Biochemist: The target is the late transcription coactivator, or possibly one domain of it: MATENDKIEFSKRVEELAEAQGLSLLTACFEVADEQSVEEDQIHSHIHPVLKEKIRMEAISNRVLRVEQENNLDFLFNQ

The starting binder is an antibody Fv, with heavy (HC) and light (LC) variable domains: VH: QVQLQQSGAELVRAGSSVKMSCKASGYNPQRVLINWVKQRPGQGLEWIGYIFIGNAETSYNEKFKGKTTLTVDRSSSTAYMQLRSLTSEDAAVYFCARLGNLDKNSKNPGVGSWGQGTTLTVSS VL: DIQMTQTTSSLSASLGDRVTISCRASQDISNYLNWYQQKPDGTVKLLIYYASRLASGVPSRFSGSGSGTDYSLTISNLEHEDIATYFCQQTYRAPTTFGGGTKLEIK

Co-folded model of the target and the binder:
Amino acid sequence: MATENDKIEFSKRVEELAEAQGLSLLTACFEVADEQSVEEDQIHSHIHPVLKEKIRMEAISNRVLRVEQENNLDFLFNQ
Amino acid sequence: QVQLQQSGAELVRAGSSVKMSCKASGYNPQRVLINWVKQRPGQGLEWIGYIFIGNAETSYNEKFKGKTTLTVDRSSSTAYMQLRSLTSEDAAVYFCARLGNLDKNSKNPGVGSWGQGTTLTVSS
Amino acid sequence: DIQMTQTTSSLSASLGDRVTISCRASQDISNYLNWYQQKPDGTVKLLIYYASRLASGVPSRFSGSGSGTDYSLTISNLEHEDIATYFCQQTYRAPTTFGGGTKLEIK
């Protein structure tokens, strides 16, 4: 069970690790979860809303970039 | 815990390429960040780069970008490292490892697991 | 890149002794320092993380200390199984880098 402080500390750690190691935020979440013995099905409860939004934006950016590189077939089918 | 099992020793001619493997098993092996480390006698340990098995995300030490390619087979939870244009400088033991950036809040550092190493010998 | 220096390349001590192995970083690494043990058969295991935290399953006779640029691994009550090479590693900034190692022999 994650407290509000647990969410803040976990999320700060994710951003710190991503910056220090050059990881995506999503990959850093998995690494921090492993470091802190957080089970995969509990990761969502440790992520602060601000970090969730940053991860969402990162994922959207990656999909847009990939669609452009794949010459628009996925673009026509993805919103 | 995650265990890392590496492929066997290689004897390869100078100028050719080699591909070695690192299989993750145990807890959640498809979500493992695999680092590669080179060890030569007298040169110590050098970090080559990492690959995340989950999405094939990579980062390379600049020193190794022209030498190495990291890939993954997600279905078998296996990371691969290819070394090209082999020279005697490439003869070494290569480890895969979980090297995490652990801090004061780490509770069970599953990182710190190393494979057994793959010895590469380069012949002329 | 951050350079890690272990000035002592080999060290000889007796069973039961206490030894200290030093590691210096070329800049402040804020305790992001690990210690590893590599046995003669080549196997590697994490001993200490975040400068002073003992890894799971590691005997309490191992301890780490230091801050800033200067760090140490202390091994108390040396046993035969402690014959190994000891490496420090900084994880403060990519690329992660290692010290040159200190080989411990017991007489």
């Amino acid at each position: 069970m994650a407290t509000e402080n647990d969410k803040i500390e976990f999320s700060k750690r994710v951003e710190e690790l991503a910056e220090a190691q050059g990881l995506s935020l999503l990959t850093a979440c998995f690494e921090v979860a492993d470091e802190q013995s957080v089970e995969e099905d509990q990761i969502h409860s440790h992520i602060h809303p601000v970090l969730k939004e940053k991860i969402r934006m990162e994922a959207i950016s990656n999909r847009v970039l990939r669609v452009e590189q794949e010459n628009n077939l996925d673009f026509l089918f993805n919103q | 815990q995650v265990q890392l099992q590496q492929s066997g020793a290689e004897l390869v001619r100078a100028g050719s390429s080699v591909k070695m493997s690192c299989k993750a098993s145990g807890y959640n092996p498809q979500r493992v960040l695999i680092n590669w480390v080179k060890q030569r006698p007298g040169q110590g340990l050098e970090w080559i780069g990492y690959i995340f098995i989950g999405n094939a995300e990579t980062s390379y030490n600049e020193k190794f970008k022209g030498k190495t390619t990291l890939t993954v087979d997600r279905s078998s939870s296996t990371a691969y490292m290819q070394l090209r244009s082999l020279t005697s400088e490439d003869a070494a033991v290569y480890f895969c490892a979980r090297l995490g950036n652990l801090d004061k809040n780490s509770k069970n550092p599953g990182v710190g697991s190393w494979g057994q190493g793959t010895t590469l010998t380069v012949s002329s | 890149d951050i350079q890690m220096t272990q000035t002592t390349s080999s060290l000889s001590a007796s069973l039961g002794d206490r030894v200290t192995i030093s590691c210096r970083a070329s800049q402040d690494i804020s305790n992001y320092l690990n210690w590893y043990q590599q046995k003669p058969d080549g196997t590697v295991k994490l001993l200490i993380y975040y400068a002073s935290r003992l890894a799971s399953g590691v005997p309490s006779r191992f301890s780490g200390s230091g801050s800033g640029t200067d760090y140490s691994l202390t091994i108390s009550n040396l046993e035969h199984e402690d014959i190994a090479t000891y490496f420090c590693q900084q994880t403060y900034r990519a690329p992660t880098t290692f010290g040159g190692g200190t080989k411990l022999e017991i007489k």

Where do they meet?

Structural biologist: On a largely helical surface of the target, with a hydrophobic patch around Leu23 and Phe30, an acidic stretch including Glu31, Asp34 and Glu35, and a basic Arg13. The HC loops make most of the contacts. Numbering is sequential along each chain, not by an antibody scheme. Every structure and effect here is computed, and none has been confirmed by experiment.

Biochemist: Briefly, what do HC Tyr27His, HC Leu33His and LC Tyr32Gln together do to binding?

Structural biologist: They are predicted to impair it severely. HC Tyr27 hydrogen-bonds to target Glu39, HC Leu33 packs against target Leu23 and Glu31, and LC Tyr32 grazes the surface. The candidate has no reliable placement. A polar histidine may suit Leu23 poorly, but the swaps can't be separated.

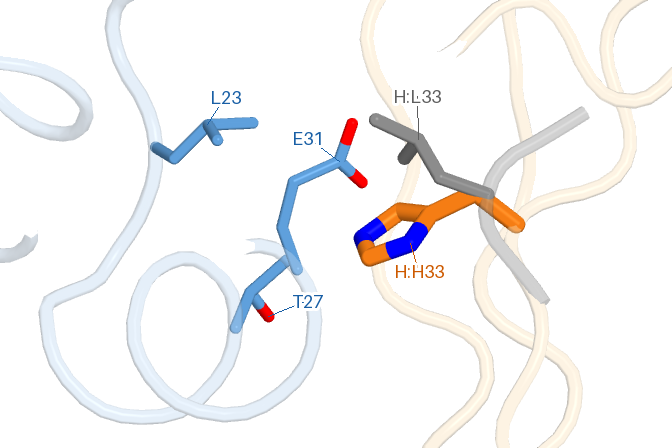
HC Leu33His near target Leu23, Thr27 and Glu31, with the old side chain gray, the new one orange and target residues blue. Here and below, any dashes link polar atoms that lie close in one sampled model; the discussion ignores those that don't recur across predictions.

Biochemist: Would HC Asn101Trp, Asp103Glu and Ser106Tyr together gain or lose affinity?

Structural biologist: Likely neither; predicted affinity holds. HC Trp101 still packs on target Leu17 and Gln21, but the side-chain hydrogen bond to target Arg13 goes, as does the salt bridge from HC position 103. HC Tyr106 now rests against target Glu35 and the pose shifts, so gains and losses may cancel.

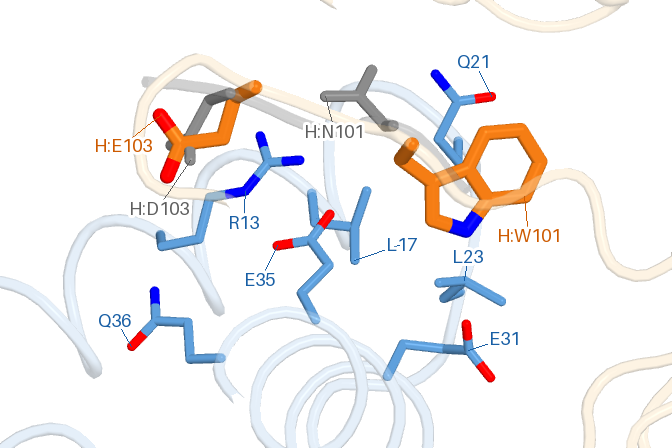
HC Asn101Trp and Asp103Glu near target Arg13, Leu17, Gln21 and Glu35.

Biochemist: Does binding rise with HC Asp103Glu, HC Asn105Gln and LC Tyr32Asp?

Structural biologist: No, it falls steeply in the prediction. HC Asp103 pairs with target Arg13, while the other two positions make only glancing contact. This candidate cannot be docked with confidence. Extra negative charge near target Glu16, from LC Asp32, is one possible cause.

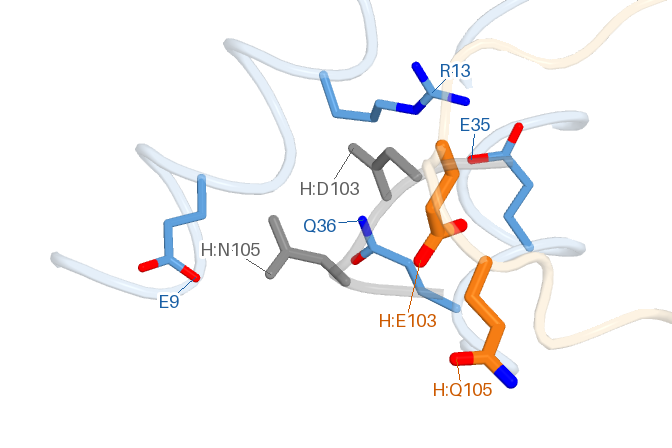
HC Asp103Glu and Asn105Gln near target Arg13, Glu35 and Gln36.

Biochemist: Is HC Asn108Gly a better binder than the best design so far?

Structural biologist: No, it's modelled as poorer. The backbone of HC Asn108 hydrogen-bonds to target Glu35 and Ser37. Glycine could do likewise, yet the pose becomes uncertain, so the side chain may help shape the loop.

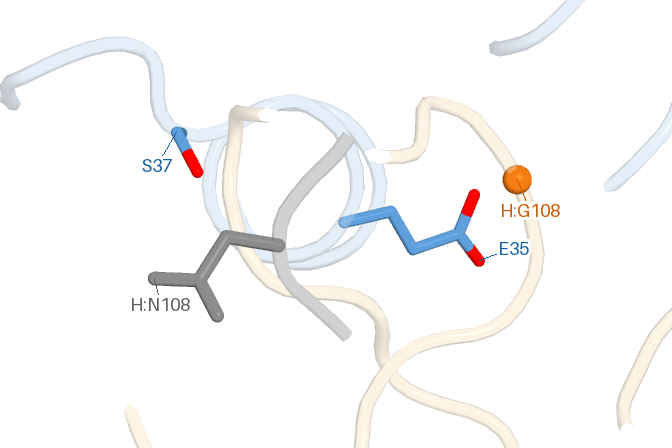
HC Asn108Gly, laid onto the earlier pose, near target Glu35 and Ser37.

Biochemist: Is binding impaired by HC Leu33Met?

Structural biologist: No, it's predicted to be preserved. Methionine, similarly sized and hydrophobic, packs against target Leu23 and Glu31 as leucine does. With no gain, the starting design stays.

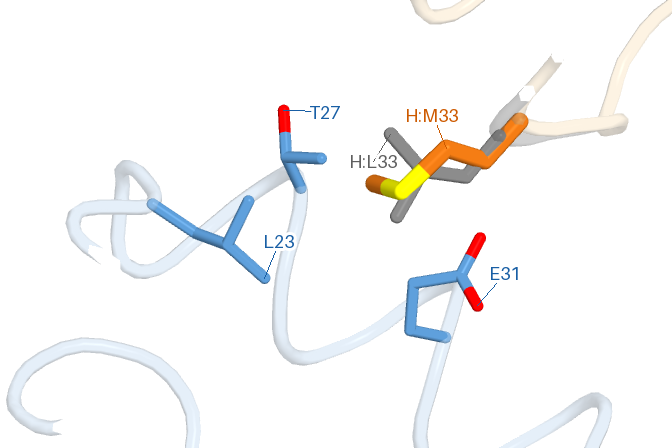
HC Leu33Met near target Leu23, Thr27 and Glu31.

Biochemist: And the effect of HC Asn108Thr?

Structural biologist: It impairs predicted binding badly. No dependable pose remains to show the backbone bonds to target Glu35 and Ser37. Neither glycine nor branched threonine replaces asparagine, which suggests a particular local geometry.

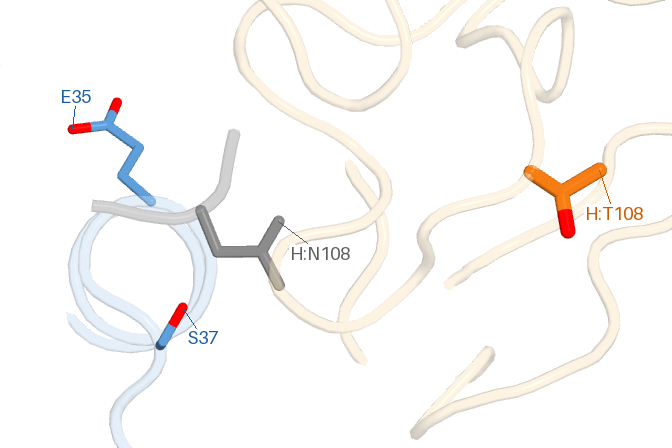
HC Asn108Thr, laid onto the earlier pose, near target Glu35 and Ser37.

Biochemist: Is HC Asp103Ser likely to gain or lose affinity?

Structural biologist: It is expected to gain, and becomes the best design so far. The aspartate forms a salt bridge with target Arg13 but also sits close to the like-charged Glu35. Serine gives up the bridge and hydrogen-bonds to Glu35 through both side chain and backbone. HC Ser106 also engages Glu35, and HC Asn108 bonds to the backbone of target Asp34. Relieving the repulsion apparently outweighs losing the bridge.

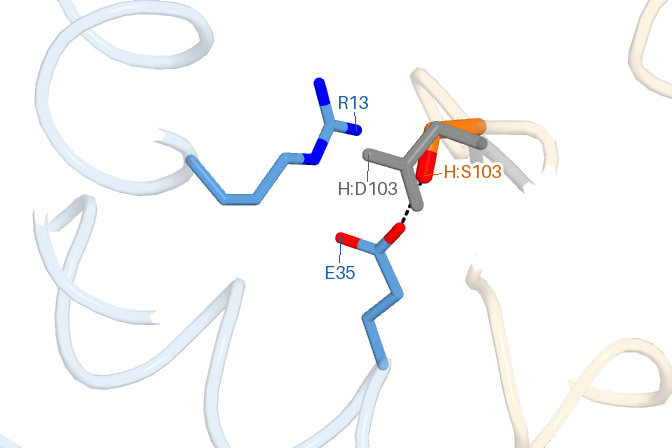
HC Asp103Ser near target Arg13 and Glu35.

Biochemist: On that background, do HC Ser106Lys, HC Asn108Tyr and LC Ala94Pro raise binding?

Structural biologist: No, computed binding drops sharply, leaving no trustworthy complex. HC Ser106 and Asn108 both bond to target Glu35, and LC Ala94 makes a backbone bond with target Ala20. Proline has no amide hydrogen to donate and position 108 is already sensitive, but no single swap can be blamed.

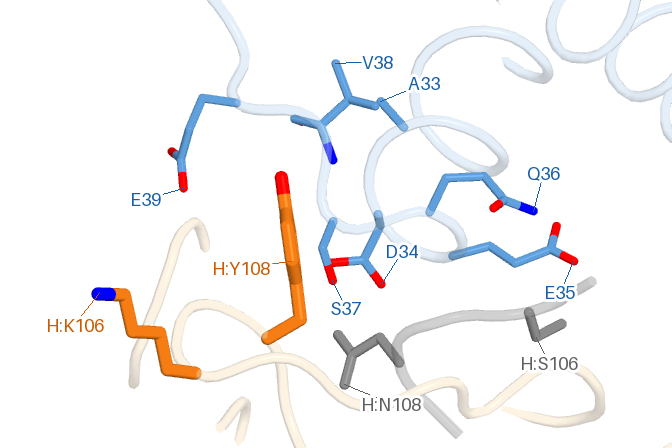
HC Asn108Tyr and Ser106Lys, laid onto the earlier pose, near target Asp34, Glu35 and Ser37.

Biochemist: Does HC Lys107Tyr make a better binder?

Structural biologist: No, a poorer one in the prediction. Tyrosine keeps the backbone bond to target Glu35 but loses lysine's packing against target Gln36. Removing a positive charge beside an acidic stretch may also cost something.

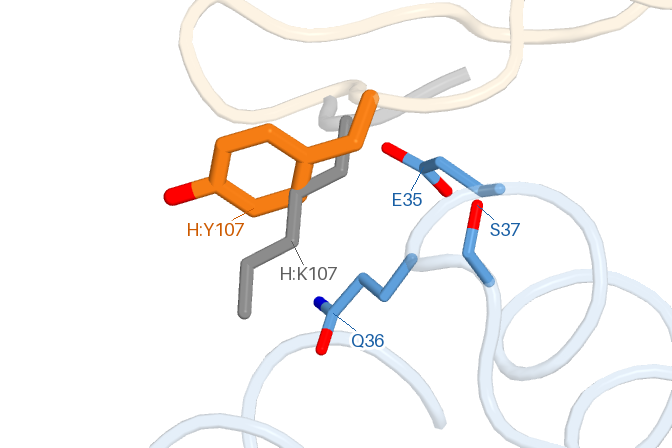
HC Lys107Tyr near target Glu35, Gln36 and Ser37.

Biochemist: Do HC Phe52Val, Glu57Asn and Asn105Gln impair binding?

Structural biologist: Yes, heavily, as modelled. HC Phe52 packs on target Thr27 and Phe30, HC Glu57 hydrogen-bonds to target Ser24 and Thr27, and HC Asn105 only brushes target Gln36. The candidate finds no convincing pose. Shorter side chains at 52 and 57 may fail to reach, though neither is isolated here.

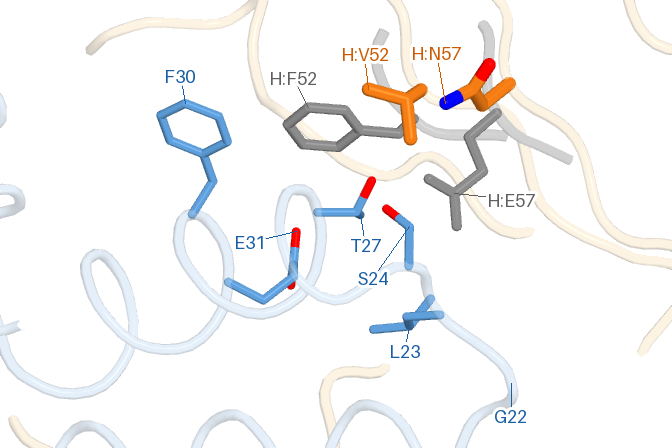
HC Glu57Asn and Phe52Val near target Ser24, Thr27 and Phe30.

Biochemist: What does HC Asn105Tyr do?

Structural biologist: It has essentially no predicted effect. The ring packs on target Arg13, where asparagine only skimmed Gln36. Meanwhile HC Asn108 loses bonds to the backbone of target Asp34 and Glu35, and HC Ser106 loses its packing. It looks like an even trade and isn't kept.

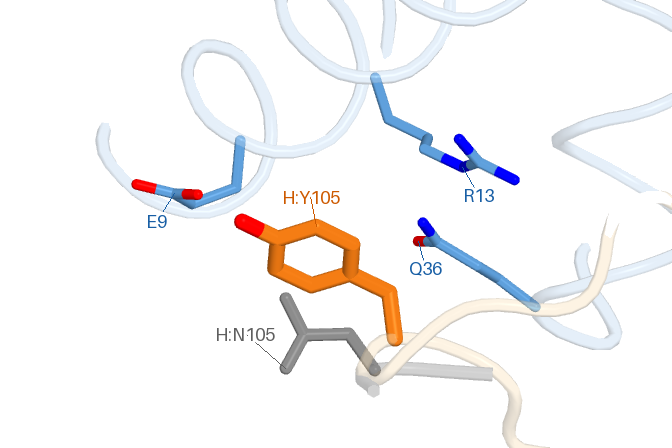
HC Asn105Tyr near target Glu9, Arg13 and Gln36.

Biochemist: Should HC Glu57His gain or lose affinity?

Structural biologist: It is predicted to lose a great deal. The glutamate hydrogen-bonds to target Thr27 and to both the backbone and side chain of target Ser24. With histidine the placement is unresolved. Presumably neither this ring nor the earlier asparagine reproduces the carboxylate's reach and paired acceptors.

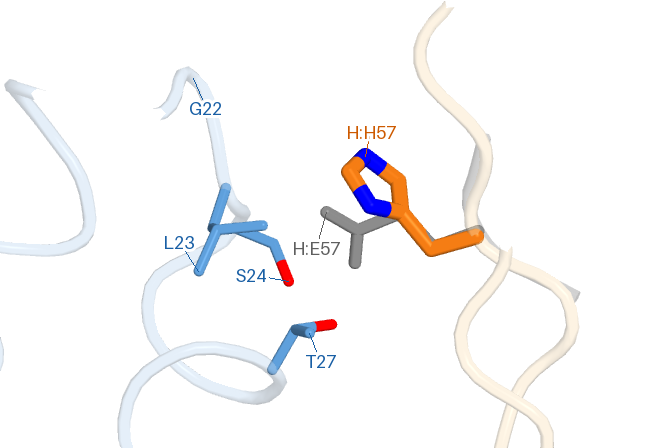
HC Glu57His near target Gly22, Leu23, Ser24 and Thr27.

Biochemist: Does binding rise after HC Ser106Ala?

Structural biologist: Yes, predicted binding rises, making this the best design so far. Alanine drops the hydrogen bond to target Glu35 but keeps the packing, and HC Ser103 now packs on target Arg13. The hydroxyl seems dispensable and the loop may settle better, though the contacts don't fully explain the gain.

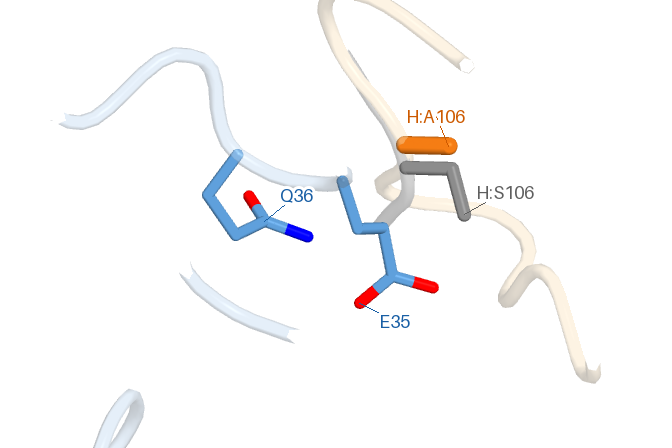
HC Ser106Ala near target Glu35 and Gln36.

Biochemist: Is HC Pro109Asp better than that design?

Structural biologist: No, they're computed to be on par, so proline stays. It only grazes target Glu35, and aspartate makes no lasting contact. Hydrogen bonds appear from HC Asn108 to target Asp34 and from LC Tyr32 to target Glu16, without a net benefit.

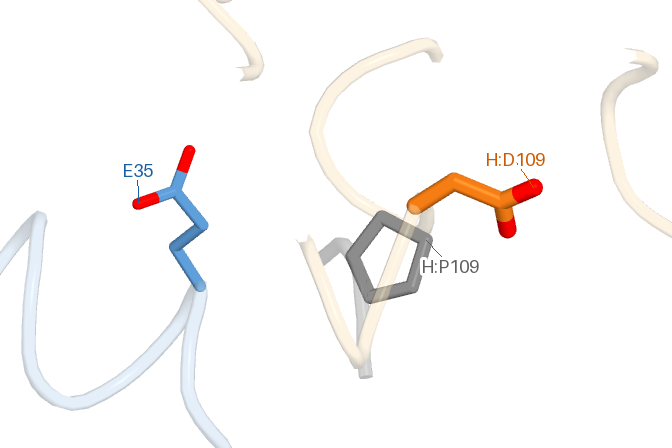
HC Pro109Asp near target Glu35.

Biochemist: Is binding impaired by HC Ile34Met, Gly54Leu and Val111Arg?

Structural biologist: Not at all; it's predicted to be enhanced, and all three carry forward. None of the old residues holds a steady contact, nor does HC Met34. HC Leu54 now packs on target Phe30, while HC Arg111 forms salt bridges with target Glu31 and Asp34 and packs on Glu35. HC Asn108 and LC Tyr32 gain contacts, and HC Ser103 loses a hydrogen bond. Both leucine and arginine suit their surroundings, but the credit can't be divided.

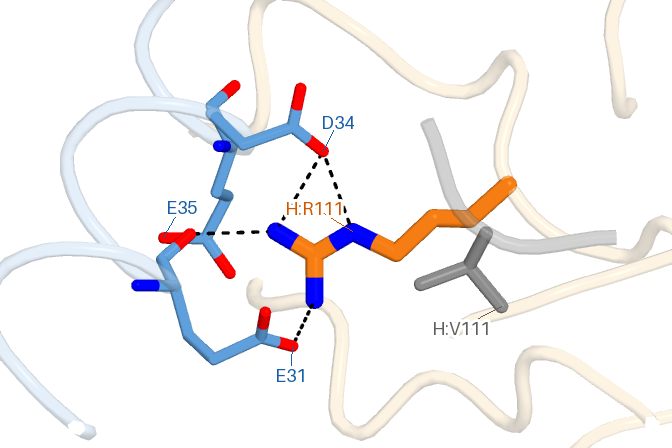
HC Val111Arg near target Glu31, Asp34 and Glu35.

Biochemist: How does LC Thr91Val affect binding?

Structural biologist: Predicted binding is about unchanged, and threonine stays. The bond to target Gln21 comes from the backbone, so valine keeps it. Elsewhere HC Ser103 regains its bond to target Glu35, while HC Arg111 loses some contact.

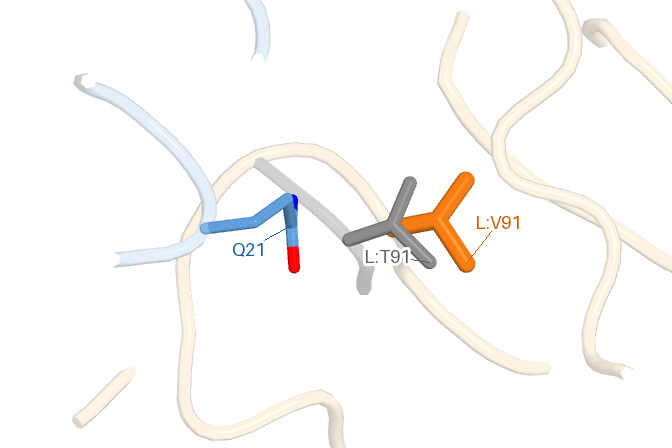
LC Thr91Val near target Gln21.

Biochemist: Would HC Asn55Asp, HC Ser103Thr and LC Tyr92Ser gain or lose affinity?

Structural biologist: They are expected to lose it. HC Asp55 lacks asparagine's hydrogen bond to target Thr27, HC Thr103 adds one to target Glu35, and LC position 92 stays peripheral. HC Asn105 and LC Tyr32 also lose bonds. Weakened contact at Thr27 is a plausible contributor, though not an isolated one.

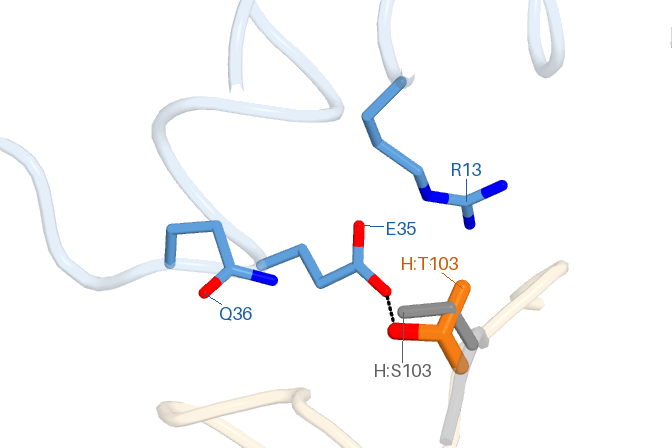
HC Ser103Thr near target Arg13, Glu35 and Gln36.

Biochemist: Does HC Phe52Leu raise binding?

Structural biologist: No, it falls in the model. Leucine still touches target Thr27 and Phe30, but HC Asn55 loses its bond to Thr27, and HC Leu33 and Glu57 lose packing on target Leu23 and Ser24. The ring probably supports its neighbours, consistent with the earlier valine candidate.

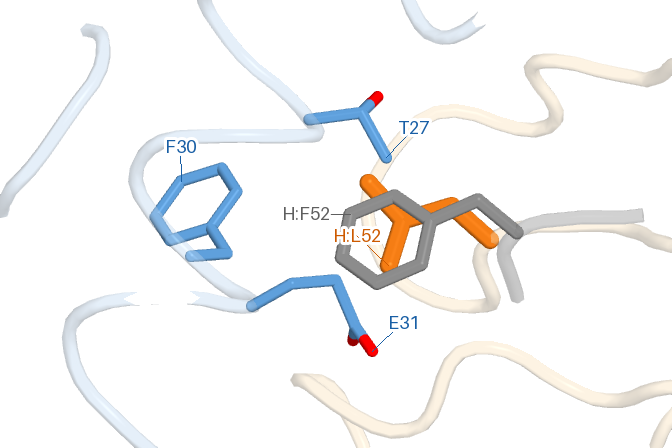
HC Phe52Leu near target Thr27, Phe30 and Glu31.

Biochemist: Which design is best overall?

Structural biologist: The one with HC Ile34Met, Gly54Leu, Asp103Ser, Ser106Ala and Val111Arg. It is predicted to bind far better than the start, with a confidently modelled interface: VH: QVQLQQSGAELVRAGSSVKMSCKASGYNPQRVLMNWVKQRPGQGLEWIGYIFILNAETSYNEKFKGKTTLTVDRSSSTAYMQLRSLTSEDAAVYFCARLGNLSKNAKNPGRGSWGQGTTLTVSS VL: DIQMTQTTSSLSASLGDRVTISCRASQDISNYLNWYQQKPDGTVKLLIYYASRLASGVPSRFSGSGSGTDYSLTISNLEHEDIATYFCQQTYRAPTTFGGGTKLEIK

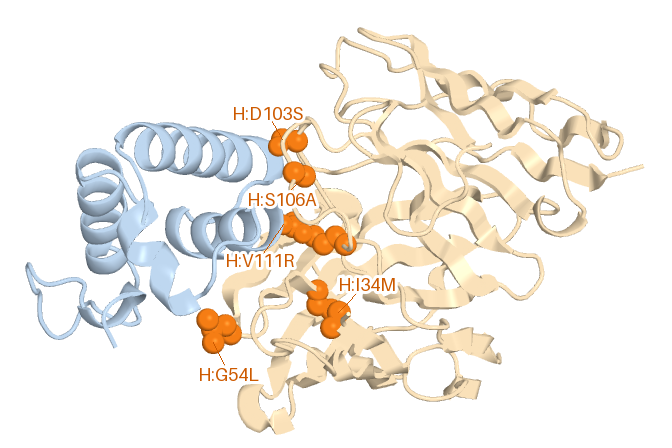
The final complex, with the target pale blue, the binder pale orange and side chains that differ from the start as orange spheres.

Biochemist: What does this target want from a binder?

Structural biologist: Around target Leu23, Thr27 and Phe30, the predictions favor hydrophobic cover: an aromatic ring at HC 52 and leucine or methionine at HC 33. They favor glutamate at HC 57 for bonding to target Ser24 and Thr27. Along the acidic stretch they favor small, neutral residues at HC 103 and 106, lysine at HC 107 and asparagine at HC 108. HC Arg111 against target Glu31 and Asp34, and HC Leu54 against Phe30, fit well, though their benefit is predicted only together with HC Met34. The LC contributes backbone bonds at target Ala20 and Gln21.

The predictions argue against an acid at HC 103 beside target Glu35, even one that pairs with Arg13, and against shrinking HC Phe52 or replacing HC Glu57 or Asn108.